User: The target is a DUF86 domain-containing protein from Dictyoglomus.

Target sequence: MIVKDRVKKLEEIINTLEELKNRFSLEDIKRNKITQWALKYGIYLCITGIGEIACGIIDERKLGNAKNYKECIALLGDNNILDKSSVEKLISYINIREMLKRSYIDVDLEKLYLLTEKLDFFKDLISKFKNFV

Starting nanobody, numbered sequentially: QVQLQESGGGLVQAGGSLRVSCAASGRDFDNYAVAWFRQAPGKEREFLAAMNFIADKEYGDSVRGRFTISRDYAKNSVDLQLDGLRPEDTAVYYCAASLDARIPRLPEAYDYWGQGTQVTVSS

Predicted complex (target, then binder):
Amino acid sequence: MIVKDRVKKLEEIINTLEELKNRFSLEDIKRNKITQWALKYGIYLCITGIGEIACGIIDERKLGNAKNYKECIALLGDNNILDKSSVEKLISYINIREMLKRSYIDVDLEKLYLLTEKLDFFKDLISKFKNFV
Amino acid sequence: QVQLQESGGGLVQAGGSLRVSCAASGRDFDNYAVAWFRQAPGKEREFLAAMNFIADKEYGDSVRGRFTISRDYAKNSVDLQLDGLRPEDTAVYYCAASLDARIPRLPEAYDYWGQGTQVTVSS
């Protein structure tokens, strides 16, 4: 899948998370397991999509060698595609993705819900990624 | 459980800089909100800066523009860079941690505390 297609899929994921956030409060989600699954998986897909796009840009533009999403993000920072604040935030989000892979019930719903308040950051990130399509 | 240990305090001339570090023992320190406070003799603890698990940052009004908080994932630490130091910055500097998703500003919201490190700024 080329970077252009991954960006389009990421936009769809972000739109779905935005619909979830607009329709359900944190308290609503705490009472409804279906929305909890949607939140958990939606966040996982969003961060995964960002990591895949980052590594795709690194590979296409030959900007270095990276073994994982964090290294791809760091290389985007080294190449001034992402600023230091954005790199720091994305590294923290990748940590959350790793927790979601390992744990079925350990991740705090309040913490995941807080990421839905960062959708503007994700939209801005997509705009930057589109410059490399 | 997390145990916190501050380091990097000392004596510095006015206008100088120091870096204080909050090292943690224990797993999953990255999941904590980590804050720096200070307390001068006879005064209340003052909120300086904090960083939550997703790298949101907040600064107290008195240190805005002079202090910078950062997380070092390799050292498992949260550091506070202190620039433009003044004699009124003289205090014991404490780091604190909470599992709260947001950044609380009140000391009572923090469950884990270090022992403190002395910063003394001479005129």

Every structure and binding effect discussed here is computed, not measured.

What do D30N in CDR1 and I54W in CDR2 do together?

Reply: Predicted affinity is lower. Position 30 only trades a glancing contact with target N95 for one with M99. The binder's I54 sits against target Y93, L114, L115 and K118. Tryptophan keeps these and also reaches I96, K111 and L112, while its hydrogen bonding goes to the K111 backbone in place of S92. Binder F53 loses target L114 and A55 loses E88, so the large ring may disturb its neighbours, though neither change is tested alone.

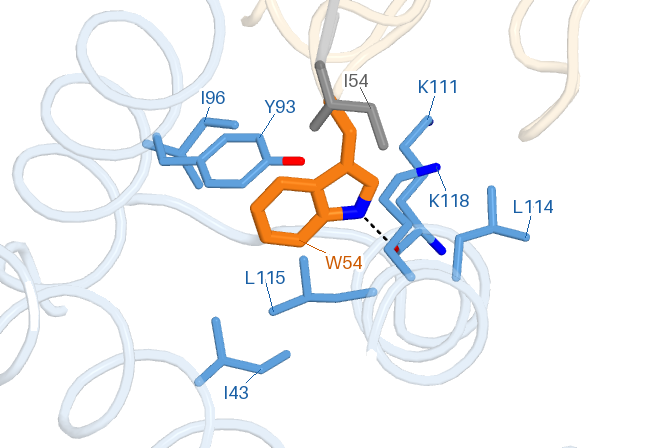
I54W near target Y93, K111 and L114, with the old side chain gray, the new one orange and target residues blue. Only one of the repeated predictions is pictured each time, with dashes for its possible hydrogen bonds; only those that persist from model to model count as bonds in the text.

User: What about A55Q in CDR2 with L99Y in CDR3?

Reply: This design scores far below the start, and no reliable complex emerges. The binder's A55 rests against target E88 and K89, while its L99 just grazes K111. Both replacements are larger, so crowding is plausible at either site.

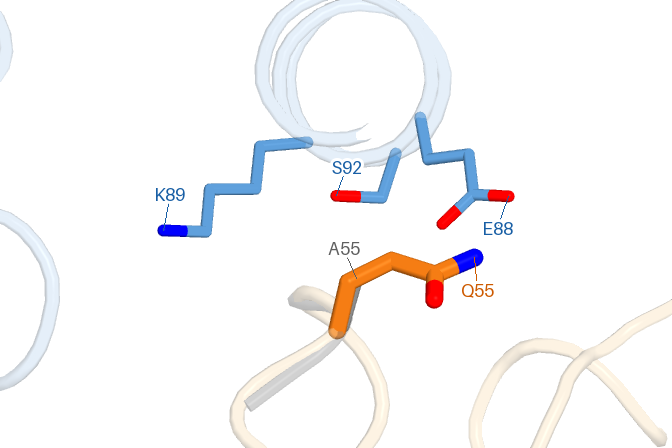
A55Q beside target E88, K89 and S92.

User: And D56K in CDR2 with L99D?

Reply: It ranks far lower, with no dependable binding arrangement. The binder's D56 forms a salt bridge with target K118, and lysine would put two positive charges together. That is a likely cause, although L99D may contribute.

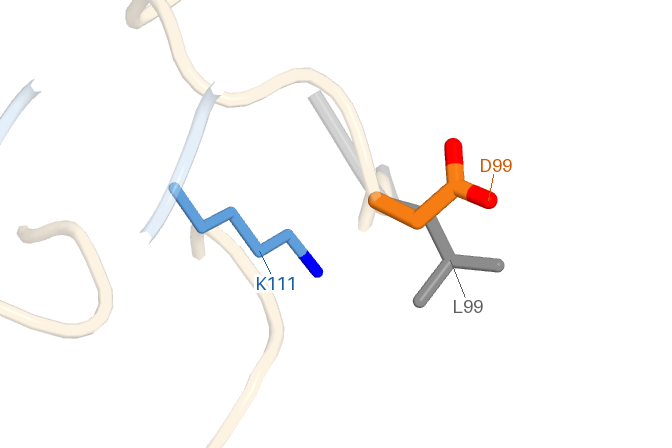
L99D near target K111.

User: How does I54W fare alongside D30H?

Reply: Predicted affinity is much lower, and the nanobody's placement becomes uncertain. This design differs from the first only at position 30, so histidine appears less well tolerated there than asparagine when W54 is present. The faint original contact with target N95 doesn't explain why.

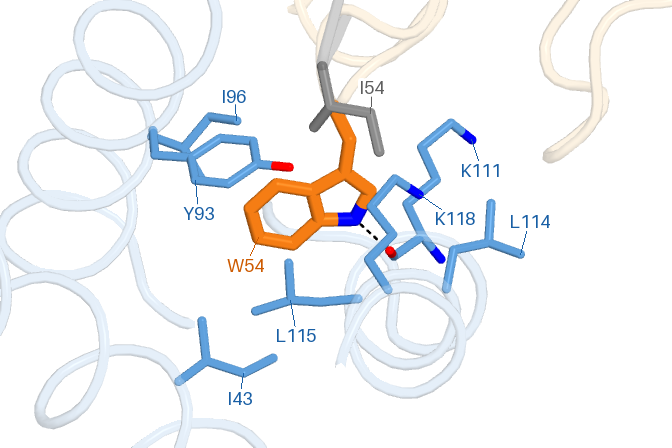
I54W among target Y93, I96, L114 and L115.

User: What happens with D56E and K57I, both in CDR2?

Reply: The pair scores far below the start, with no trustworthy model of the complex. Binder D56 and K57 make salt bridges to target K118 and E88, respectively. Glutamate keeps its charge but isoleucine cannot pair with E88, making K57I the likelier, though unproven, cause.

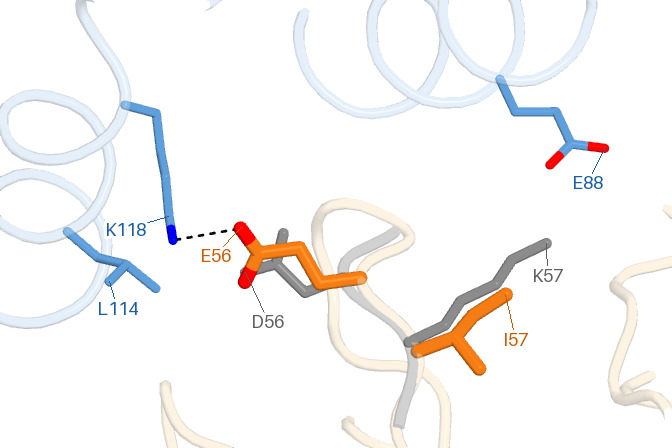
D56E and K57I with target E88, L114 and K118.

User: How about F53L in CDR2 and P104S in CDR3?

Reply: That design ranks lower. The binder's F53 lies against target I96, K111 and L114. Leucine keeps the first two but loses L114, and binder A101 shifts from target E110 to L114. Position 104 has no lasting target contact either way, so I suspect the missing ring, though an effect on loop shape is possible.

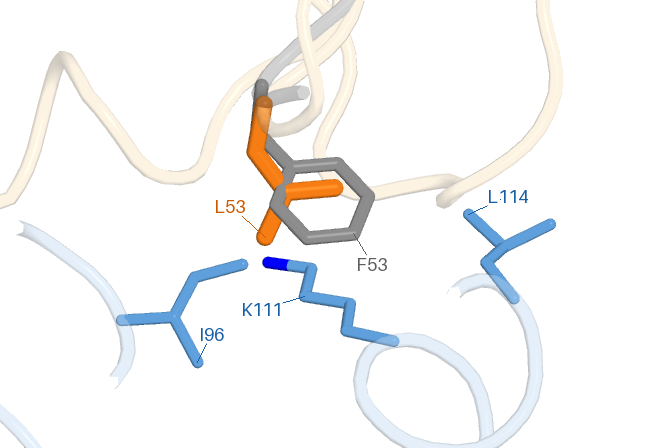
F53L with target I96, K111 and L114.

User: What does A101H in CDR3 do alone?

Reply: Predicted affinity is far lower. The binder's alanine nestles against target E110 and K111, whereas with histidine the complex cannot be placed with confidence. There is probably too little room for a ring.

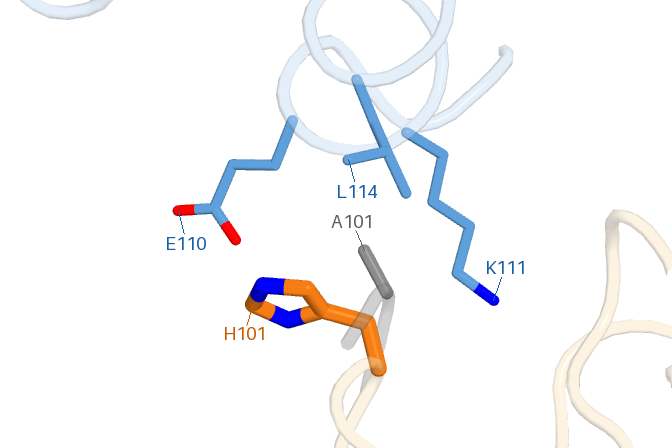
A101H next to target E110, K111 and L114.

User: And F53V by itself?

Reply: It scores far below the start and yields no convincing complex. Valine is hydrophobic but short, and probably cannot span target I96, K111 and L114 as phenylalanine does.

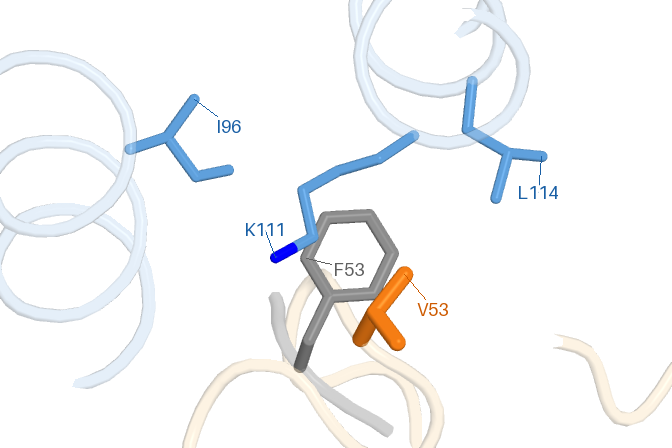
F53V with target I96, K111 and L114.

User: What about D56L?

Reply: This ranks much lower, again without a reliable fit. Leucine is similar to aspartate in size but cannot form the salt bridge to target K118, which suggests that the charge matters. The working design is still the starting nanobody.

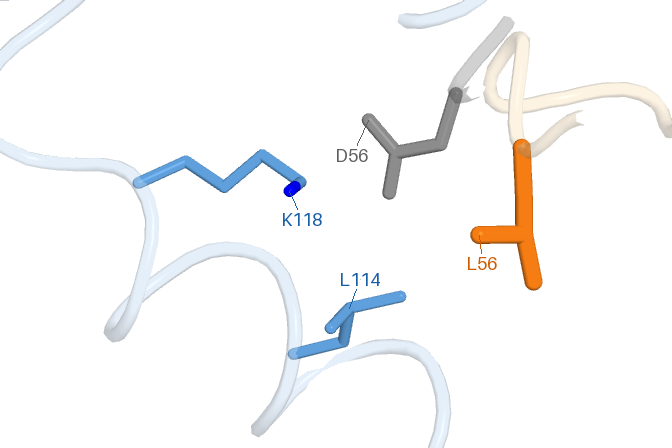
D56L near target L114 and K118.

User: What comes of N31F in CDR1 with L99N?

Reply: Predicted affinity is higher, and this becomes the working design. Binder position 31 keeps its backbone hydrogen bond to target K111, and the new ring settles against N95, I96 and M99, a largely hydrophobic patch. Binder N99 forms a hydrogen bond to K111, which leucine only brushed. Either change or both could account for the gain. It comes despite binder I54 losing its backbone hydrogen bond to target S92, so that bond seems dispensable.

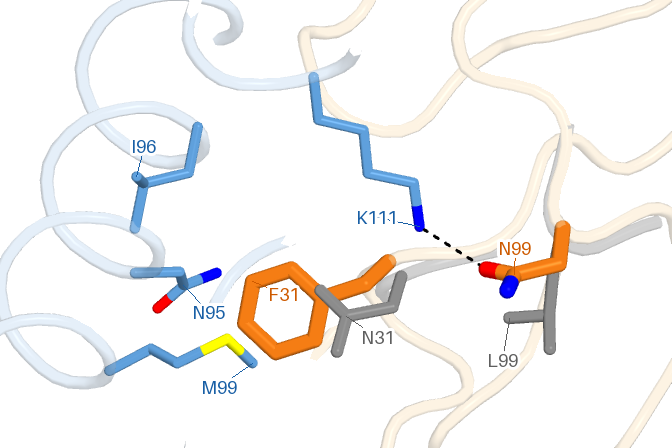
N31F and L99N with target N95, I96, M99 and K111.

User: What does D111A in the binder's CDR3 do?

Reply: It scores above the working design and is carried forward. Neither aspartate nor alanine makes steady contact with the target, so the contacts don't explain the gain.

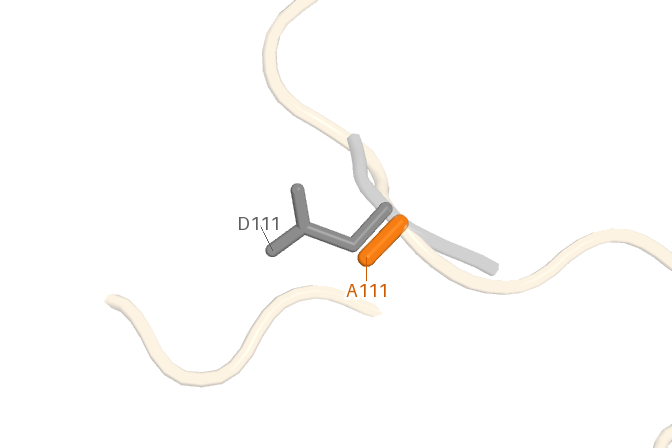
Binder change D111A, with no target residue close enough to draw.

User: And P104A with P107A in the same loop?

Reply: This design ranks higher, so both changes join the working design. Neither position touches the target consistently, before or after. Elsewhere, binder M51 loses target E88 and A101 loses E110. Removing the prolines may let the loop settle differently, but the contacts offer no clear reason.

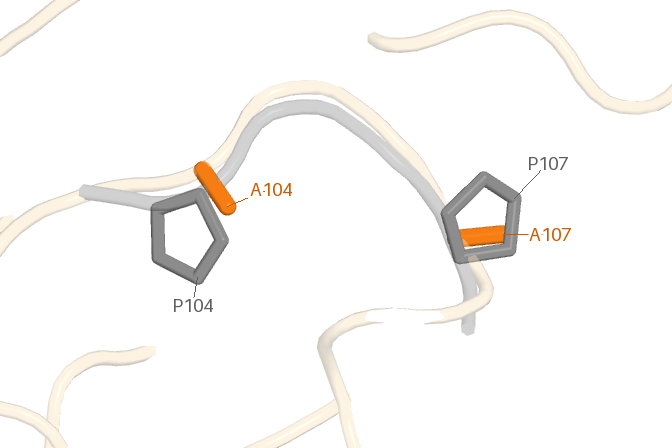
P104A and P107A, with no target residue close enough to draw.

User: What about D56E with R102Q in the binder's CDR3?

Reply: Predicted affinity is lower than for the working design. Binder E56 keeps the salt bridge to target K118, but Q102 gives up arginine's bridge to E117 and merely skims L114. Binder I54 also loses target L114, while F53 gains L115. The broken charge pair is the likeliest cause, though the longer E56 could share responsibility.

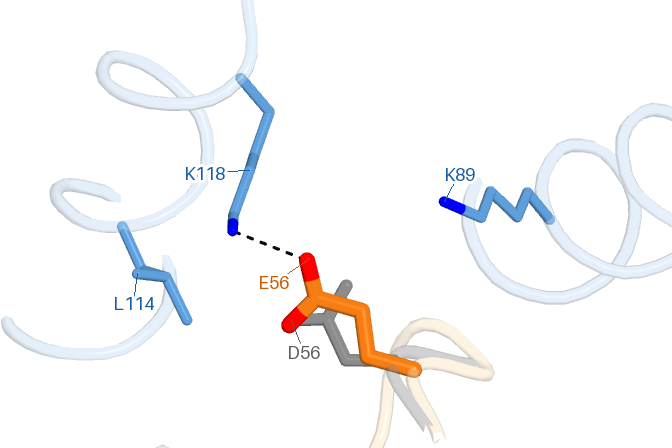
D56E near target K89, L114 and K118.

User: How does F53I compare?

Reply: It scores far below the working design. Like leucine, isoleucine keeps target I96 and K111 but misses L114. New contacts from binder Y73 to target S92, and from A101 to E110 and L114, do not compensate. All three aliphatic replacements fall short, suggesting that this site needs the ring's reach.

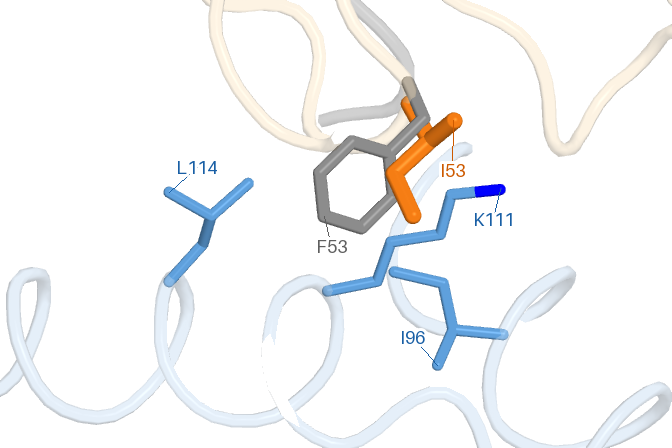
F53I with target I96, K111 and L114.

User: What does D56R do?

Reply: Predicted affinity is much lower, with no credible docked arrangement. Arginine replaces the acidic partner of target K118 with a larger, positive group, which probably repels it.

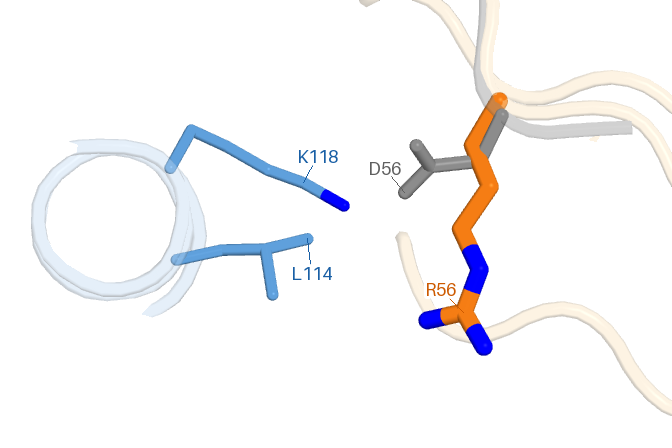
D56R laid onto the earlier design's pose, near target L114 and K118.

User: And F31I with D56Y?

Reply: The design ranks far lower, and its position on the target is unresolved. F31I removes the ring that covers target N95, I96 and M99, while D56Y removes the charge facing K118. The other results at position 56 suggest that D56Y could be enough, so the effect of F31I remains unknown.

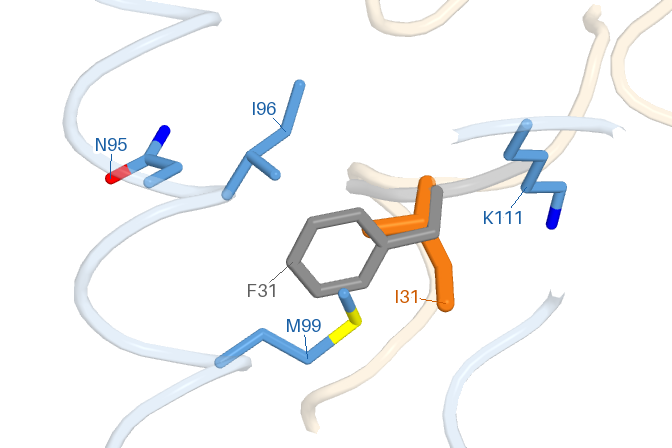
F31I laid onto the earlier design's pose, near target N95, I96, M99 and K111.

User: Which design is best overall?

Reply: It is the working design carrying N31F, L99N, P104A, P107A and D111A. Its predicted affinity is far higher than the start's, and its interface is modelled with confidence.

Final sequence: QVQLQESGGGLVQAGGSLRVSCAASGRDFDFYAVAWFRQAPGKEREFLAAMNFIADKEYGDSVRGRFTISRDYAKNSVDLQLDGLRPEDTAVYYCAASNDARIARLAEAYAYWGQGTQVTVSS

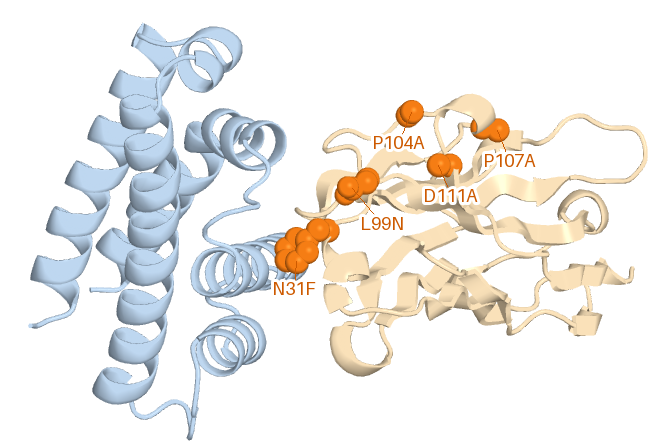
The final complex, with the target pale blue, the binder pale orange and side chains that differ from the start as orange spheres.

User: What does this target want from a binder?

Reply: The predictions favor a hydrophobic centre on its helical surface, flanked by matched charges. At the centre, binder F53 spans target I96, K111 and L114, and I54 meets Y93, L114, L115 and K118. Aromatic F31 covers target N95, I96 and M99, and polar N99 bonds to K111, although those two are supported only as a pair. Framework Y73 adds contact with target I91 and N95.

Around this, the predictions favor an acid at binder position 56 facing target K118, with positive K57 facing target E88 and binder R102 facing target E117. The evidence is strongest at 56, where single changes test it. Small side chains seem to suit binder 101 and perhaps 55, and alanines at 104, 107 and 111 are favored without direct contact.

The things to avoid are an aliphatic residue at binder position 53, a neutral or positive one at 56, bulk at 101 and, less certainly, tryptophan at 54.